Shaping a nanobody against VirG

An arginine stands on a strand of the regulatory protein VirG from Magnetococcales, offering a positive charge beside a turn with accessible backbone. Our binder is a nanobody, numbered sequentially along its chain. All structures and outcomes here are computed, and none is measured.

Target, possibly a single domain: MRQSLDGSPQRDHILIVEDDEGIRELLTDYLTQNGFICSALPDGSKLRETMDRARPDLVVMDLMLPGEDGLTLTRNLRAGATTAHIPIIMLTARVEETDRIIGLEMGADDYLPKPFNPRELLARINSVMRRARSEPVTKSDSSPVKGYRFSGWYLDIASRKLSAPDGEPITLSRKEYELLNIFLQNPQTLLNRDAIMMRYGGREASPFERGIDVQIGRLRKRLQYDNADPQEMIKTVWGQGYMLDVLVETMI

Starting nanobody: QVQLVESGGGLVQAGGSLRLSCAASESLFFFNMMGWFRQAPGPEREFVATIDLTSGSTYYRNSVKGRFTISRDNAKNTVYLQMNNMKPEDTAVYYCAAESRLNPDPRNRYDYWGQGTQVTVSS

The two are predicted to dock like this:
Amino acid sequence: MRQSLDGSPQRDHILIVEDDEGIRELLTDYLTQNGFICSALPDGSKLRETMDRARPDLVVMDLMLPGEDGLTLTRNLRAGATTAHIPIIMLTARVEETDRIIGLEMGADDYLPKPFNPRELLARINSVMRRARSEPVTKSDSSPVKGYRFSGWYLDIASRKLSAPDGEPITLSRKEYELLNIFLQNPQTLLNRDAIMMRYGGREASPFERGIDVQIGRLRKRLQYDNADPQEMIKTVWGQGYMLDVLVETMI
Amino acid sequence: QVQLVESGGGLVQAGGSLRLSCAASESLFFFNMMGWFRQAPGPEREFVATIDLTSGSTYYRNSVKGRFTISRDNAKNTVYLQMNNMKPEDTAVYYCAAESRLNPDPRNRYDYWGQGTQVTVSS
């Protein structure tokens, strides 16, 4: 069972998996100067052995490694009973937003595109470690919404996981997530199809090709909880549109 | 330091009733959700019931709706599970579980767990 108290004067252990020797040395030196204990590996070949000997509090994982790549290593850590909860930050090449989404769907807790400033990595390590240890939120974490609570459900923004009252997480499709997020940002507000289109229609064509009603139906099915009818959290107002008619608590 | 302590388990005849208690070492306002899971011999721990400690809303597994009632007593930092019309399939170890208010874990929503109490329903 998880405890709420950490061992007081412990120094957190960061494991760095990165094939570039210069980057490994830079990160090791920088993080050590900032109060961490560091271990470093050039690839994943000794990852399990190293973790068995000295379990880290966080892993910094390069996506592009010789041998097993960082995505595969991350998936394997998430599948292991003793390693599933260890926070992982991925180092990525500058890539499209889709590659970042794939990394988060594979279980990474955060990402950092290369090239990066070591200070930015430190800030992300601190943010991830604070969340993993249930420490109070600080001002350095005051900008983004972490998630929403509504009618016993929880939506985590970073992972896009939706959790029912029974605790089981459900991964939403991109369209389902975007639609739910629009409603959660406008709780108890009537949204007609045009209003949904305006909030959804950045640079993309949208589900507005008559797909909104279908997407509402799919989202309602996702929000079913061990039961008969959806709670009607998303109500149809005939001739006018849709409304998420529940109280929403924003988690920061 | 947060501790959840279950009590009230035991042996009951089919059709009988039993009341479980879960006392928290902290105020119930430290939690978002608090409830009950059970594990019979077999593969998985299954959800039974939970209560939202802010709103008071309750949520149940379908197979226990109408038979089980979850409730709370904020003054005693305690959540209860009243189990009526019990069936042999309700036989399990019952665990109290709670969700942290400050730092919900998206991978494991219920962060705190008790040690469990055995409930046995004889025919």

That arginine is the target's R149, initially salt-bridged to binder D52. Each variant is compared with the template, the best design so far. Swapped residues always belong to the binder, and the partners they touch belong to the target.

What follows from M to W at position 33, Y to V at 59 and N to H at 103? Y59 in CDR2 hydrogen-bonds to the backbone of S151 and G152 and rests against P165 and Y225. M33 and N103 make only glancing contact. Prediction: The variant comes out far behind, with no reliable placement. Valine lacks tyrosine's reach and hydroxyl, one possible cause.

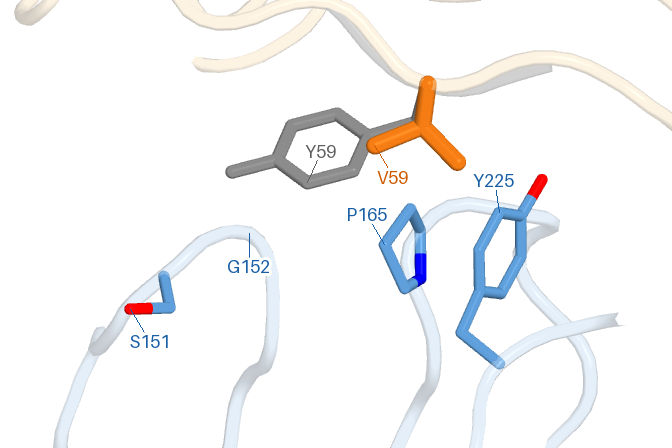
Y to V at position 59 near target S151, G152, P165 and Y225, with the old side chain gray, the new orange and target residues blue. In every panel, a dashed line is a polar contact in that particular model; the text goes by what most predictions agree on, which may be fewer bonds.

How about D to E at position 52, N to L at 103, R to K at 107 and Y to W at 110? D52 pairs with R149, Y110 hydrogen-bonds to the P165 backbone, and the other two merely brush the target. Prediction: This set falls far behind and docks uncertainly. The charges are preserved, so altered size and shape may matter.

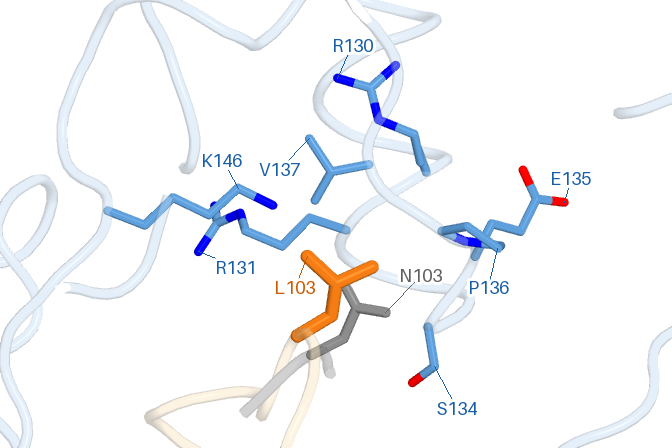
N to L at position 103 near target E135, P136, V137 and K146.

What does D to A at position 111 do? This CDR3 aspartate has no lasting target contact. Prediction: It comes out ahead, and A111 enters the template. Alanine makes no lasting contact either, but the binder shifts: its T54 hydrogen-bonds to R149, and its P106 meets Y154 and K161. The benefit appears indirect, perhaps through how the loop sits.

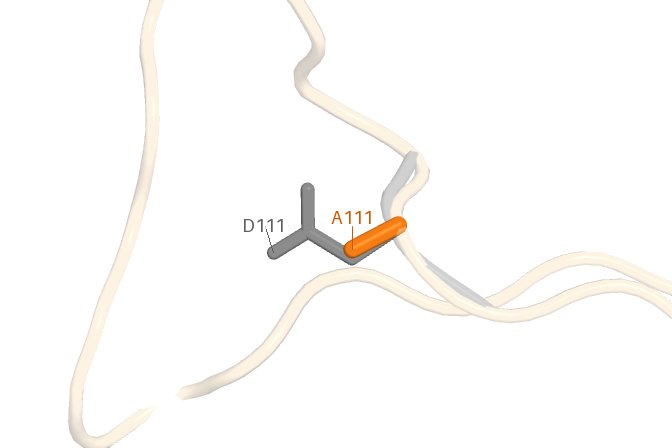
D to A at position 111, with no target residue near enough to draw.

Where do R to Y at position 101, P to M at 104 and R to M at 109 lead? In CDR3, the R101 backbone bonds to N117, P104 lies against K146 and Y154, and R109 bonds to the backbone of G152 and A164. Both arginines sit near the positive R149. Prediction: The variant lands far behind, without a dependable pose. Any relief from charge repulsion may be outweighed by lost hydrogen bonds.

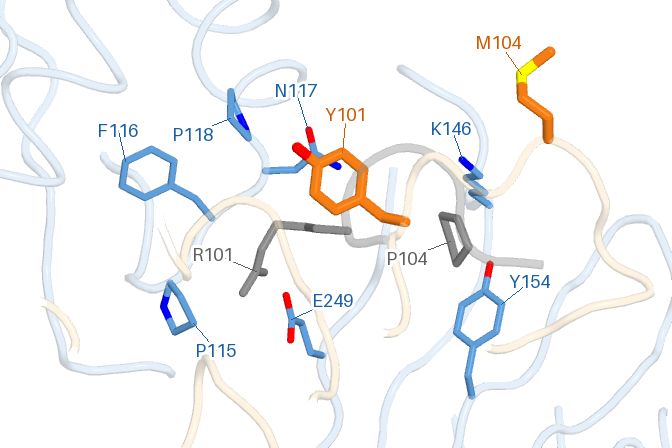
R to Y at position 101 and P to M at 104 near target N117, K146 and Y154.

What about D to I at position 52, L to V at 102, R to T at 109 and Y to L at 110? L102 bonds to K146 through its backbone, while the others provide the R149 salt bridge and bonds to the backbone of G152, A164 and P165. Prediction: No convincing complex forms, leaving it far behind. These less polar replacements probably serve the target's backbone poorly.

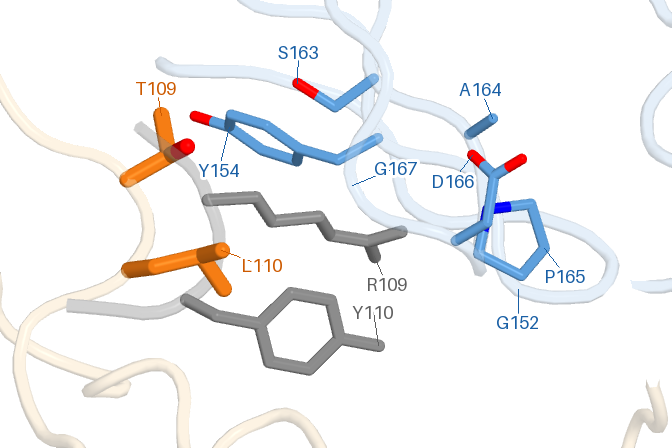
R to T at position 109 and Y to L at 110 near target G152, A164 and P165.

How does N to Y at position 32 fare? This CDR1 asparagine leans on R149. Prediction: The swap comes out behind. Tyrosine adds hydrogen bonds to the backbone of F150 and G152, but the binder moves, and its D52 and T54 lose their bonds to R149, as Y59 does to G152. Here the rearrangement seems to cost more than it returns.

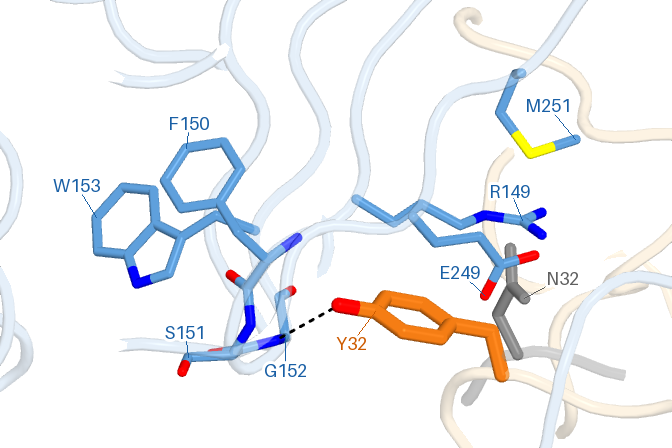
N to Y at position 32 near target R149, F150, S151 and G152.

What comes of F to G at position 30, Y to K at 59, P to L at 104 and R to H at 109? F30 touches L26, P104 touches K146 and Y154, and Y59 and R109 both bond to the G152 backbone. Prediction: Far behind is where this variant ends up, its position unresolved. Disturbing both partners of that glycine could be responsible, though no swap is isolated.

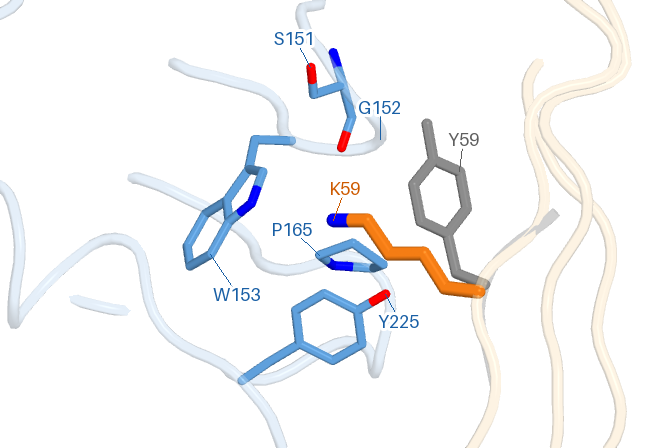
Y to K at position 59 near target S151, G152, P165 and Y225.

And F to A at position 29, N to F at 32, D to G at 52 and Y to F at 110? F29 nestles against L26, F116 and P118. N32 and D52 meet R149, and Y110 bonds to P165. Prediction: The combination trails far behind, with no settled pose. It gives up a large nonpolar side chain and several polar groups, and either loss could matter.

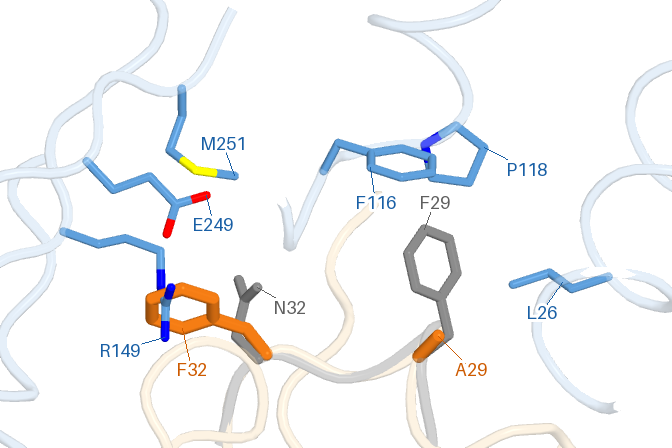
F to A at position 29 and N to F at 32 near target L26, F116, P118 and R149.

What happens with F to M at position 29, L to I at 102, R to S at 109 and Y to F at 110? F29 covers the L26 patch, and the other three hydrogen-bond to K146, G152, A164 and P165 between them. Prediction: It finishes far behind and cannot be placed reliably. Serine lacks arginine's reach and phenylalanine lacks a hydroxyl, which may leave target backbone unpaired.

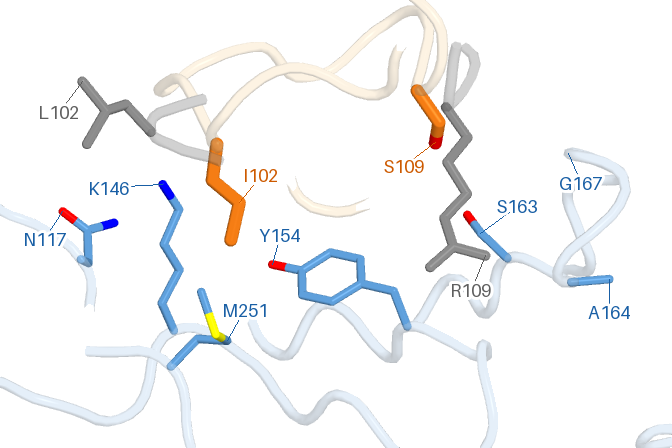
L to I at position 102 and R to S at 109 near target K146, Y154 and A164.

How do M to K at position 33, T to N at 54 and P to N at 106 work together? M33 rests on G152, T54 bonds to R149, and P106 lies across Y154, D156 and K161. Prediction: They come out far behind, with uncertain docking. Burying a lysine or loosening CDR3 by removing a proline might explain it.

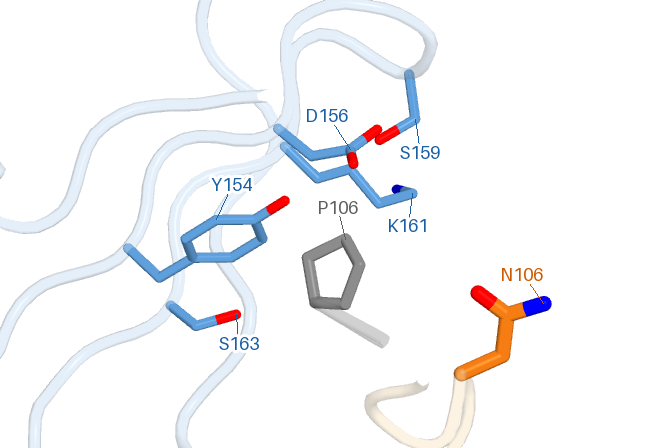
P to N at position 106 near target Y154, D156, K161 and S163.

What results from N to Y at position 32, M to L at 33 and P to S at 104? The old residues touch R149, G152, and K146 with Y154, respectively. Prediction: The trio comes out ahead, and all three join the template. In a shifted pose, Y32 bonds to the backbone of F150, S151 and G152, L33 meets G152 and P165, and S104 hydrogen-bonds to R149.

The D52 salt bridge disappears, as it does with Y32 alone, so that loss cannot by itself decide the outcome. The tyrosine seems to need one or both companion swaps, perhaps because serine gives R149 a new partner.

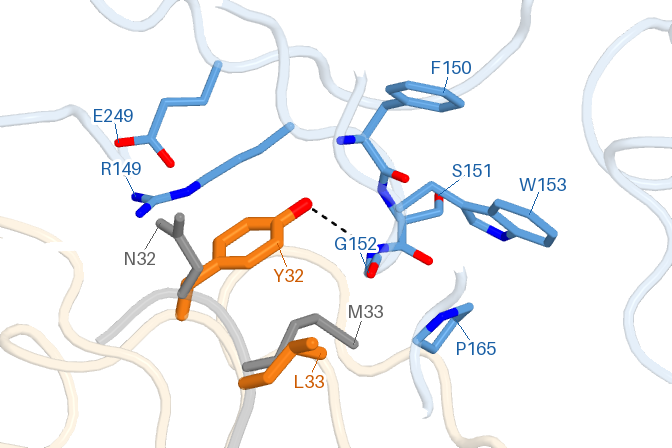
N to Y at position 32 and M to L at 33 near target R149, F150, G152 and P165.

What about S to T at position 27, F to I at 30, L to Y at 33 and R to W at 109? S27 touches G22, F30 touches L26, and L33 sits against G152 and P165. R109 bonds to the backbone of G152, S163 and A164. Prediction: The variant drops far behind, lacking a credible pose. Bulky rings at 33 and 109 may crowd the turn, and tryptophan cannot reproduce arginine's bonding.

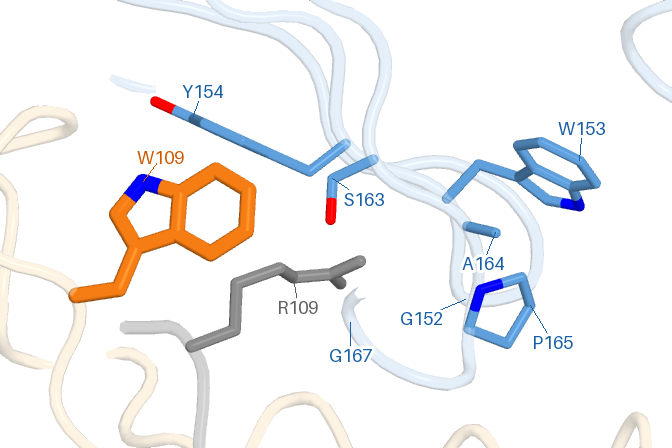
R to W at position 109 near target G152, Y154, S163 and A164.

How does L to S at position 102 compare? The leucine lies against the target's Y30 and P118. Prediction: It comes out about level, so the template keeps leucine. Serine only grazes R149 and M251, while binder S104 and R109 gain packing on Y154 and S163. The leucine's contacts appear dispensable in this pose.

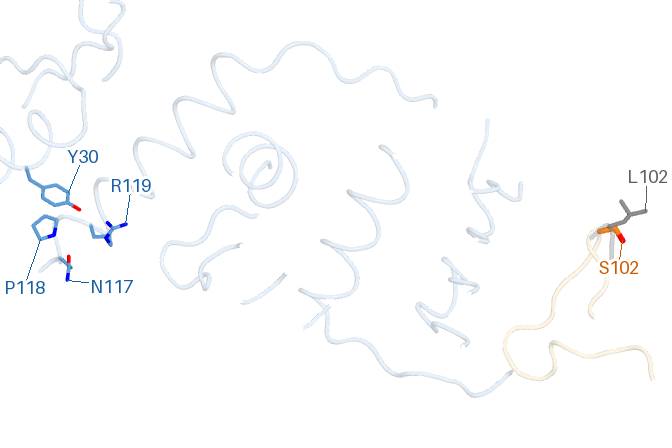
L to S at position 102 near target Y30, N117, P118 and R119.

What follows from F to Q at position 29, F to I at 30, T to V at 54 and N to S at 103? Both phenylalanines touch L26, with F29 also meeting I23, P115 and F116. T54 touches P115, and N103 has no steady partner. Prediction: This variant comes out ahead, and all four swaps are kept. Q29 now meets L71, I30 meets the target's I102, the S103 backbone bonds to R149, and V54 makes little contact. Binder R101 gains a salt bridge to D69, and binder E26 bonds to T98. Smaller CDR1 side chains may suit this different, largely helical patch, but the credit is shared.

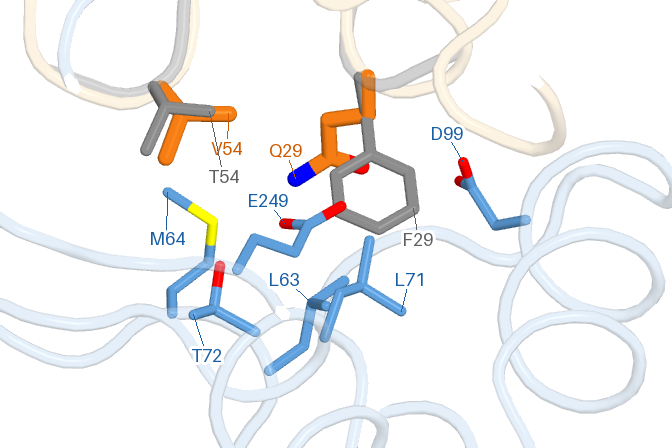
F to Q at position 29 and T to V at 54 near target L63, M64, L71 and T72.

That variant is the overall best, far ahead of the start in the prediction and with a confidently modelled interface. It carries Q29, I30, Y32, L33, V54, S103, S104 and A111.

Final nanobody: QVQLVESGGGLVQAGGSLRLSCAASESLQIFYLMGWFRQAPGPEREFVATIDLVSGSTYYRNSVKGRFTISRDNAKNTVYLQMNNMKPEDTAVYYCAAESRLSSDPRNRYAYWGQGTQVTVSS

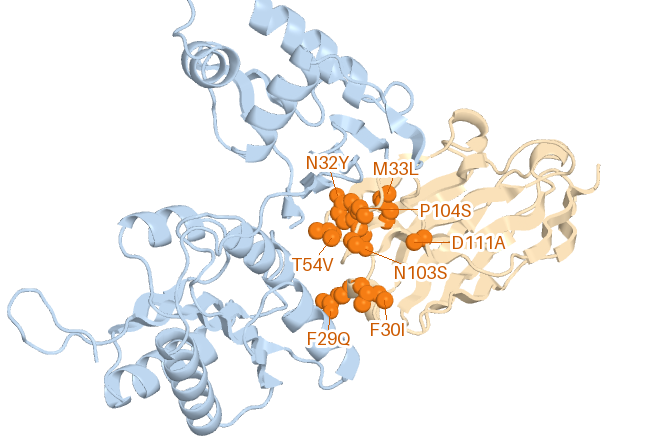
The final complex, target pale blue and binder pale orange, with side chains that differ from the start as orange spheres.

The predictions favor surrounding the target's R149 with polar partners: here the binder's acidic E99, small S104 and CDR3 backbone. They favor pairing the target backbone at F150 to G152 and S163 to P165 with long or polar side chains, namely Y32, D52, Y59, R109 and Y110. Binder L33, F47 and P106 supply nonpolar packing on P165, Y225 and Y154 respectively, and R101 complements the acidic D69 and E249.

They argue against replacing D52, Y59, R109 or Y110, and against a ring or charge at 33, although these warnings all come from grouped swaps. They also favor alanine over aspartate at 111, and using Y32 together with L33 and S104 rather than alone.